Q: The target is a helix-turn-helix transcriptional regulator from Herpetosiphonaceae.

Target sequence: MDTVGQLINDLFQTHRKPDGKEYTHKEIFLATGGAIDPSYLSRLRHDKIPNPGRETLLALCRVFKVPPSYFFPELEHLAEGAPEPTTPQLQFRLALRASRLQPDVQEKLEQLFRALQGEDK

Starting nanobody, numbered sequentially along the chain: QVQLVESGGGLVQPGGRLRLSCAASGFTSGITIMQWYRQSPGTERELVAAIYMFTGDTDYGDSVKGRFTISRDNAKTTVYLEMNSLKPEDTATYYCSAARGSSRYWGRGTQVTVSS

Predicted complex (target, then binder):
């Protein structure tokens, strides 16, 4: 399961400036109107803030121009009204939620599946 | 998995135009950005254009701004690159890229050659 910090790191890597370089923390600070200072952004990216506030996530969505659902990939299946899931991880997640297993067991099995798929971050 | 298929490359004279297409298939829900990159022999790969799939906003590299236009067909998850006023320095292999969550996908590329 991707952490909030990992999801933020992925935005820097995939939503680059036109010159191909990643945005700097200062650029994010200025683009958010000062809402996310560089020290706070560093803590977010290092998973020091596991549950950032609504306004922080909205500010990131505005700057990187992604929908709020970007930060909640575990809810992707709810948006569809549930035809077949499209990735092995999502297919496995939906199968777990259809099972009679306790939620903590489901979470542990999902973590194991993710590790077996070779996802290391 | 997301698969990307580029098409529309070819040989064209200076001042000409081409339209590239990039069709995304597979698990396309959740793609947040699609981009065109290019690379010519002996140079570094460069970002040409980007479209933010949530907002529809676009960005362009300085060398193509005003000449190229990126657009999309949301119903088919296809993006286009309209290339006008083509110059010999636009000669390159053009690659489509898409980001979905932590994953980044690339097409095989399509060759564009601008020569008299």
């Amino acid at each position: 399961m991707d952490t909030v910090g990992q999801l933020i790191n992925d935005l820097f890597q995939t939503h680059r400036k036109p010159d191909g370089k990643e945005y700097t923390h200062k650029e994010i600070f200025l683009a958010t109107g000062g809402a996310i200072d560089p020290s706070y952004l560093s803590r977010l990216r290092h998973d020091k803030i596991p549950n950032p506030g609504r306004e922080t996530l909205l500010a990131l969505c505005r700057v990187f121009k992604v929908p709020p659902s970007y930060f909640f990939p575990e809810l992707e299946h709810l948006a569809e009204g549930a035809p077949e899931p499209t990735t092995p991880q999502l297919q496995f997640r939906l199968a777990l939620r259809a099972s009679r297993l306790q939620p903590d067991v489901q979470e542990k099995l999902e973590q194991l599946f993710r590790a077996l798929q070779g996802e290391d971050k | 998995q997301v698969q990307l298929v580029e098409s529309g490359g070819g040989l064209v004279q200076p001042g000409g135009r081409l339209r590239l297409s990039c069709a995304a298939s597979g698990f396309t829900s959740g793609i947040t950005i699609m981009q065109w990159y290019r690379q010519s022999p002996g140079t570094e790969r460069e970002l040409v254009a980007a479209i933010y799939m949530f907002t529809g906003d676009t960005d362009y590299g300085d060398s193509v701004k005003g000449r190229f236009t990126i657009s999309r067909d949301n119903a088919k998850t296809t993006v286009y690159l309209e290339m006008n006023s083509l110059k010999p320095e636009d000669t390159a292999t053009y690659y489509c890229s898409a980001a979905r969550g932590s994953s980044r996908y690339w097409g095989r590329g399509t060759q564009v050659t601008v020569s008299s």

A: All structures here are computed, and each mutation's effect is inferred from those predictions rather than measured.

Q: What does A99N do in the binder's CDR3?

A: This mutant is predicted to bind much more weakly, so it is dropped. Alanine packs against the target's T14, whereas asparagine leaves the binder without a reliable pose. The spot may be too cramped for a larger, polar side chain.

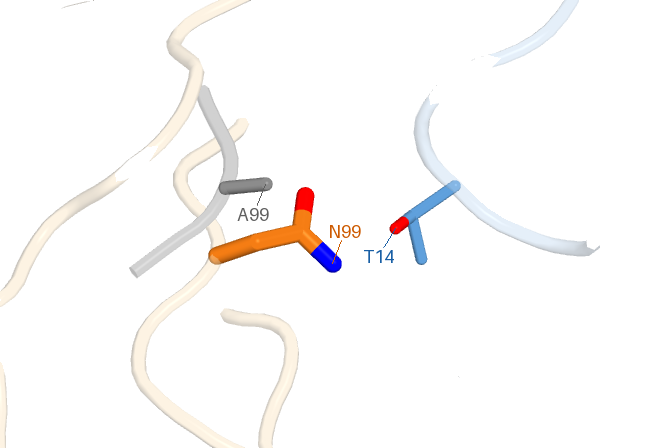
A99N beside target T14, with the old side chain gray, the new one orange and target residues blue. Dashes in these pictures mark polar contacts in a single prediction; only those that persist from model to model count as bonds in the text.

Q: How about S102R, in the same loop?

A: Predicted binding is tighter, and this becomes the working design. Serine only grazes the target's D2 and D10. Arginine forms salt bridges with both and also packs against target Q6 and L7. Its length and positive charge seem well suited to this acidic patch.

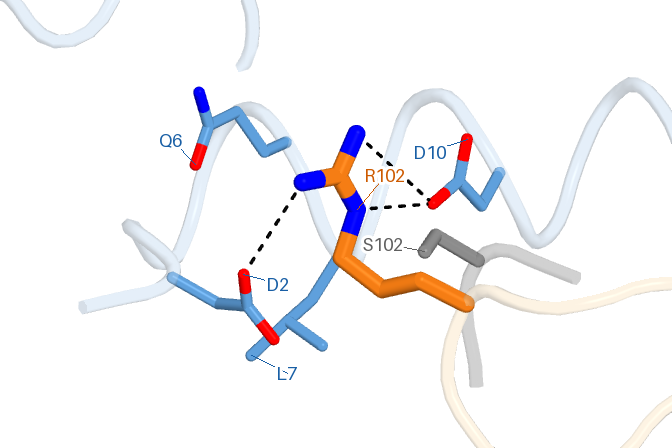
S102R with target D2, Q6, L7 and D10.

Q: What happens with A99L?

A: It is predicted to bind far more weakly and is set aside. Alanine's contact with target T14 gives way to an uncertain pose. Since polar asparagine and nonpolar leucine fare alike, size is the likely problem.

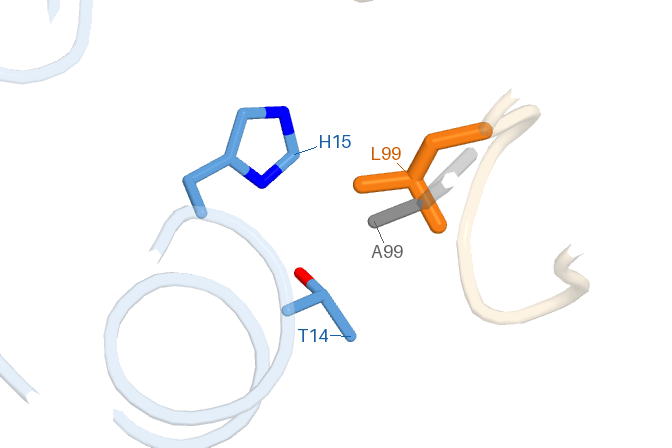
A99L near target T14 and H15.

Q: And Y52Q, in CDR2?

A: Much weaker binding is predicted, so the tyrosine stays. Its ring lies against the target's H15 and K65, and with glutamine no dependable pose emerges. A flexible amide probably cannot replace that broad, flat surface.

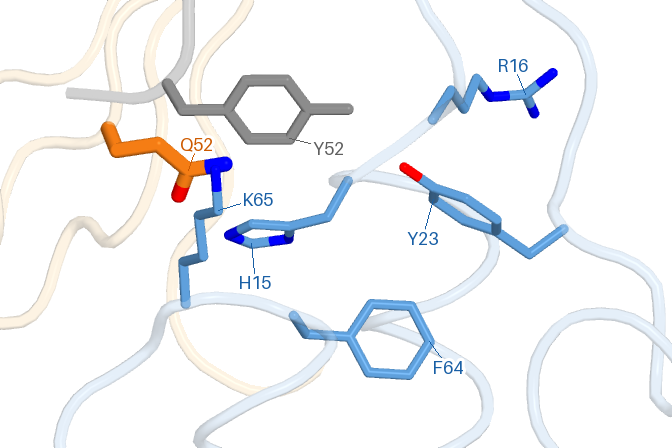
Y52Q among target H15, R16, Y23, F64 and K65.

Q: What about I33L, in CDR1?

A: The mutant is predicted to bind more weakly and is not kept. Leucine packs on target H15 just as isoleucine does, but other contacts disappear: binder Q35's hydrogen bond to the target's T14 backbone, binder A99's packing on T14, and framework L47's packing on target G20. Moving the side chain's branch point may subtly change how the binder sits.

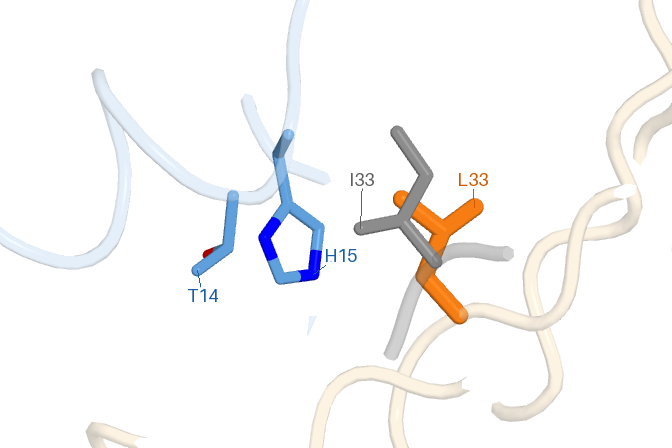
I33L next to target T14 and H15.

Q: How does Y52P fare?

A: It is expected to bind much more weakly and is discarded. No reliable pose remains once tyrosine's packing on target H15 and K65 is removed. Proline lacks the aromatic ring's reach and may also strain the CDR2 backbone.

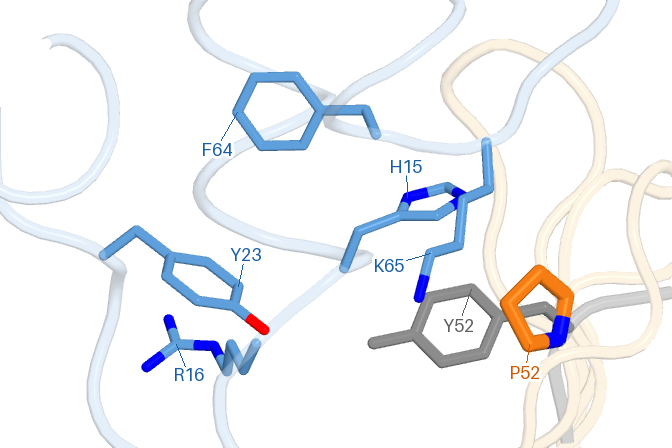
Y52P with target H15, R16, Y23, F64 and K65.

Q: What does D57G do in CDR2?

A: The prediction is far weaker binding, so aspartate is retained. It packs against the target's K65 and forms a salt bridge with it. Glycine can do neither, and the pose becomes uncertain. The charge pair may anchor this loop, though glycine's flexibility could also matter.

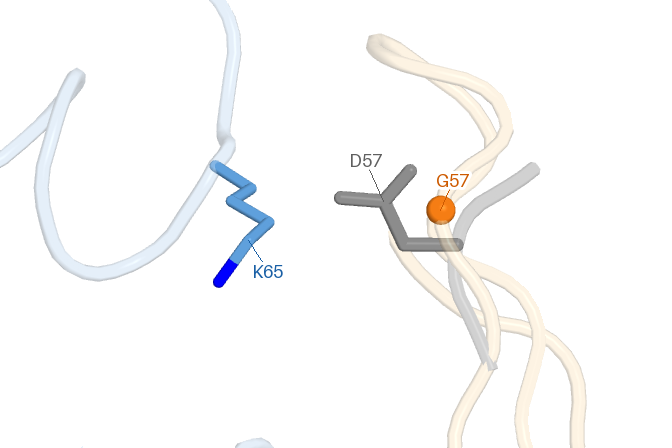
D57G beside target K65.

Q: And Q35E, in CDR1?

A: This one is predicted to bind much more weakly and is dropped. Glutamine hydrogen-bonds to the target's T14 backbone, while glutamate hardly reaches that residue and the pose shifts. Binder R104 trades its packing on T14 for a hydrogen bond to that backbone, binder L47 leaves target G20, and binder R102 leaves target Q6. Glutamate has no side-chain NH to offer a backbone carbonyl, which may explain the disruption.

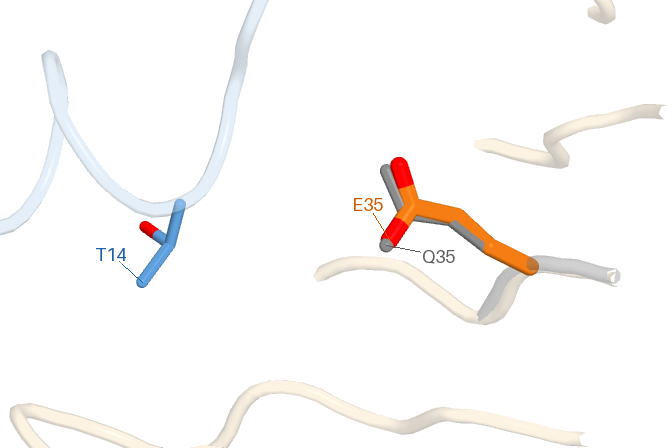
Q35E at target T14, with the old binder laid onto the new pose.

Q: What happens with G101R, in CDR3?

A: It is predicted to bind more tightly and joins S102R in the working design. Glycine merely brushes target Y70. Arginine packs against the target's L7, Y70 and P73, hydrogen-bonds to the backbones of S69 and Y70, and forms a salt bridge with E76. It seems to fill unused space, with its long stem on nonpolar surface and its charged tip among oxygens. Neighboring binder R102 gives up packing on target D2 and L7, but its backbone gains a hydrogen bond to D10.

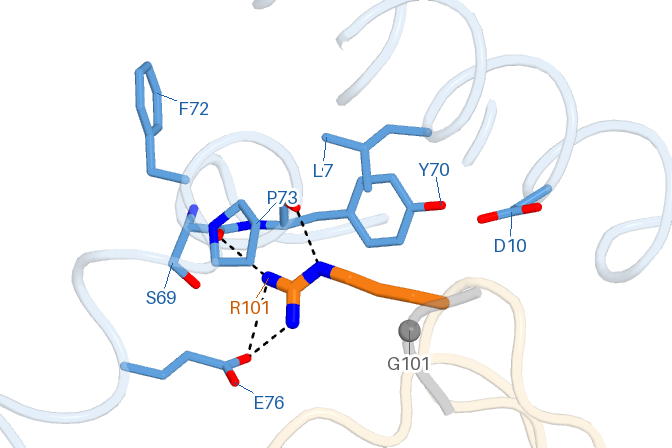
G101R among target L7, D10, S69, Y70, P73 and E76.

Q: What does I33L do with both arginines in place?

A: Predicted binding is again weaker, and isoleucine stays. Packing on target H15 survives, but binder Q35 loses its hydrogen bond to target T14, binder L47 leaves target G20, and binder R101 leaves target L7. The repeated losses suggest that isoleucine's shape helps position other residues.

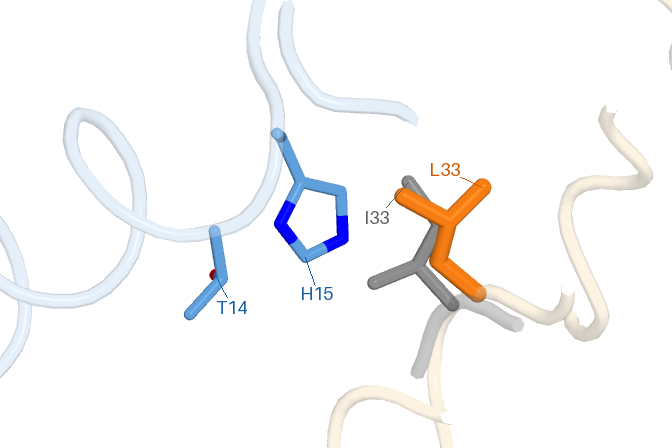
I33L alongside target T14 and H15.

Q: How about Q35Y?

A: It is predicted to bind more weakly, so it is not adopted. Like glutamine, tyrosine hydrogen-bonds to the target's T14 backbone, and it adds packing on T14 and a bond to the R16 backbone. Meanwhile, F54 in the binder's CDR2 loses its packing on target K65. These contacts do not clearly explain the result, although preserving the hydrogen bond may be why tyrosine costs less than glutamate.

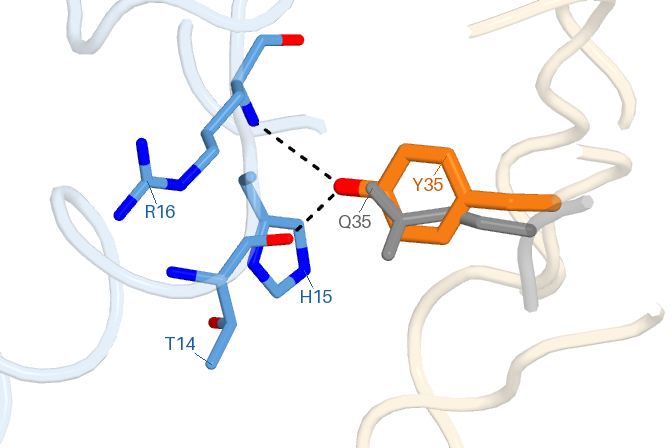
Q35Y with target T14, H15 and R16.

Q: And R100Y, in CDR3?

A: Much weaker binding is expected, and the mutation is left out. Arginine forms a salt bridge with the target's E76, whereas tyrosine makes no lasting contact. Binder R101 also loses its packing on target L7 and its bond to the S69 backbone, and binder F54 comes off target K65. Arginine may both complement the local charge and help hold the loop in place.

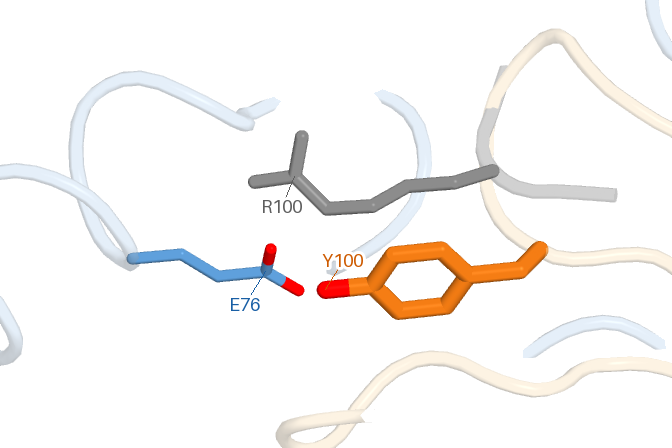
R100Y near target E76.

Q: What about R104Q, further along CDR3?

A: This mutant is predicted to bind more tightly and becomes the working design. In the starting complex, arginine hydrogen-bonds to the target's Q13 backbone, but by this stage it only skims Q13 and T14. Glutamine packs against T14, and binder R102 regains its packing on target D2. The shorter, neutral side chain may fit better, and it removes a positive charge that initially lies close to the target's R16.

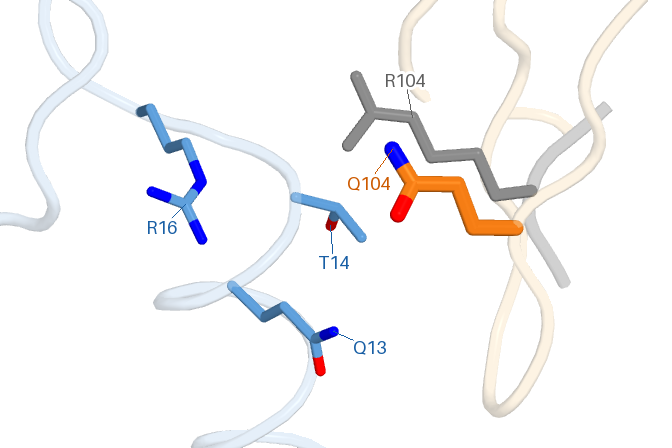
R104Q with target Q13, T14 and R16.

Q: How does I33L fare on this background?

A: Here it is predicted to bind far more weakly and is rejected. Leucine still touches target H15, and once more binder Q35 and L47 lose their contacts with target T14 and G20. Binder R102 also stops packing on target D2. The contacts do not show why the penalty is larger this time.

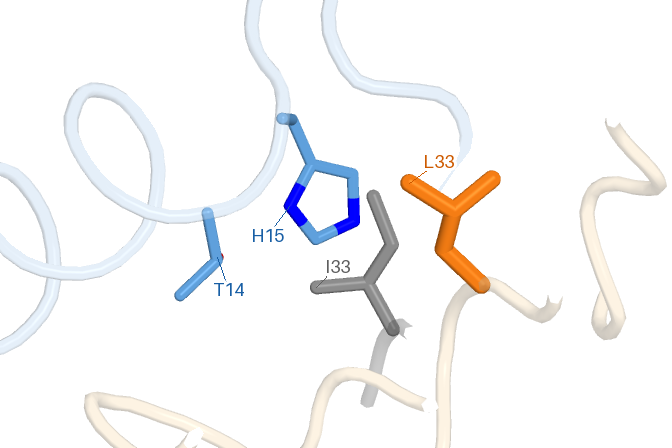
I33L by target T14 and H15.

Q: What does T32Y do in CDR1?

A: Binding is predicted to be much weaker, so threonine remains. It hydrogen-bonds to the target's H15 and packs on V66. Tyrosine packs against H15, V66 and Y70 but lacks that bond, while binder L47 leaves target G20 and binder Q104 leaves target T14. The bulky ring may push the binder out of register.

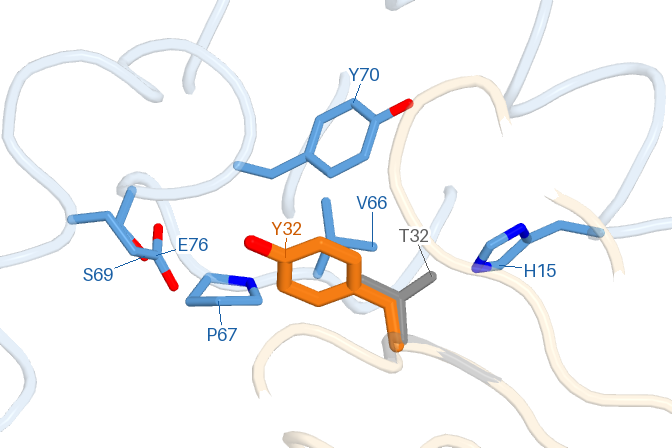
T32Y among target H15, V66, P67 and Y70, with the old binder laid onto the new pose.

Q: And Y52L?

A: It is predicted to bind much more weakly and is not carried forward. Leucine gives no trustworthy pose in place of tyrosine's packing on target H15 and K65. Together with glutamine and proline, this suggests that the site needs tyrosine's size or flat shape, and that hydrophobicity alone is insufficient.

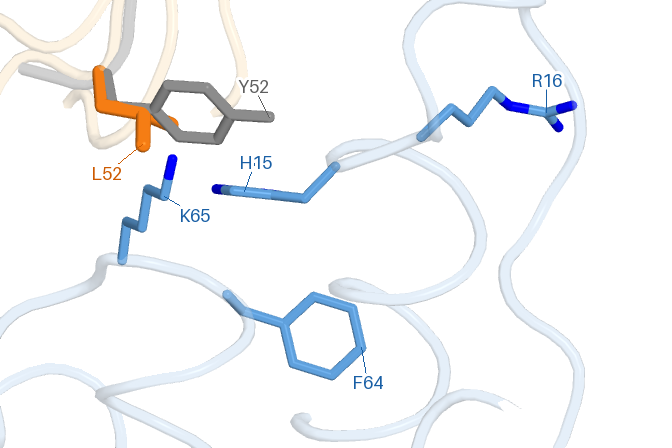
Y52L near target H15, R16, F64 and K65, with the mutant laid onto the earlier design's pose.

Q: What happens with D59K, in CDR2?

A: The prediction is far weaker binding, and the working design is unchanged. Lysine keeps aspartate's packing on the target's P18 and adds a hydrogen bond to Y23. Binder Y52 gains packing on target F64, while binder L47 loses target G20. The contacts alone do not account for so large a drop. One possibility is that a positive charge is unwelcome near the target's R16, K17 and K65.

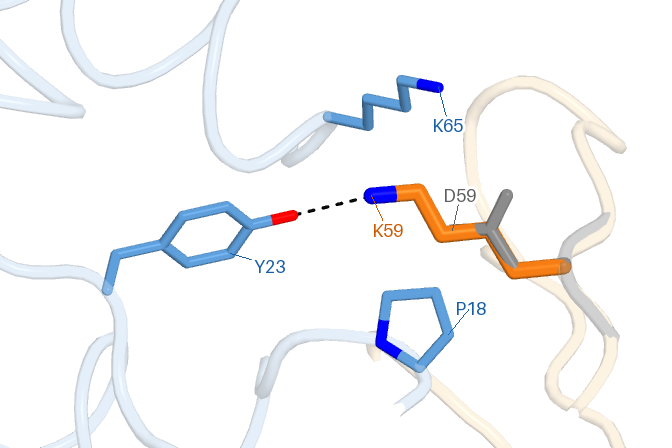
D59K with target P18, Y23 and K65, with the old binder laid onto the new pose.

Q: Which design is best overall?

A: The one carrying G101R + S102R + R104Q, all in CDR3. It is predicted to bind much more tightly than the starting nanobody, with a confidently modelled interface.

Final sequence: QVQLVESGGGLVQPGGRLRLSCAASGFTSGITIMQWYRQSPGTERELVAAIYMFTGDTDYGDSVKGRFTISRDNAKTTVYLEMNSLKPEDTATYYCSAARRRSQYWGRGTQVTVSS

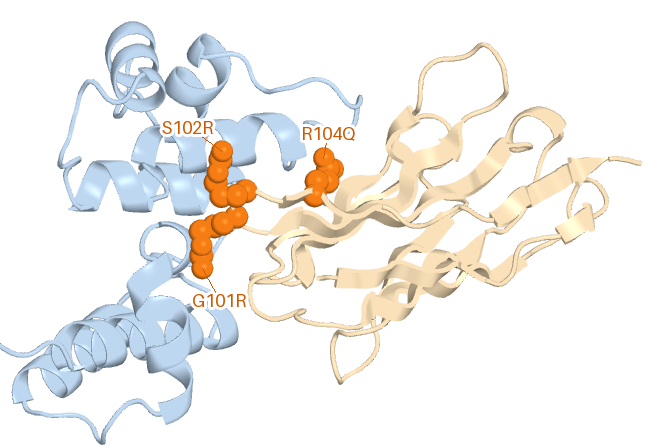
The whole final complex, with the target pale blue, the binder pale orange and the side chains that differ from the start as orange spheres.

Q: What does this target want from a binder?

A: The predictions favor long, positive side chains at binder positions 101 and 102, with R101 reaching the target's Y70, P73 and E76, and R102 pairing with its D2 and D10. They also prefer arginine to tyrosine at 100, although its salt bridge is not seen in the final model. Beside target T14, they favor a small alanine at 99, a neutral glutamine at 104, and a glutamine at 35 to hydrogen-bond to the backbone.

Around target H15 and K65, the original binder residues are preferred: small, hydrogen-bonding T32, beta-branched I33, aromatic Y52 and acidic D57. Binder F54 on target V66 and P67, T55 on K65, and L47 and D59 on P18 complete the modelled interface, though of these only D59 is varied.

The predictions argue against extra bulk at binder positions 32, 35 and 99, leucine at 33, a negative charge at 35, removing the ring at 52 or the acid at 57, and lysine at 59. They favor extending CDR3's reach while preserving the existing fit, since new contacts that come at the expense of established ones do not reliably help.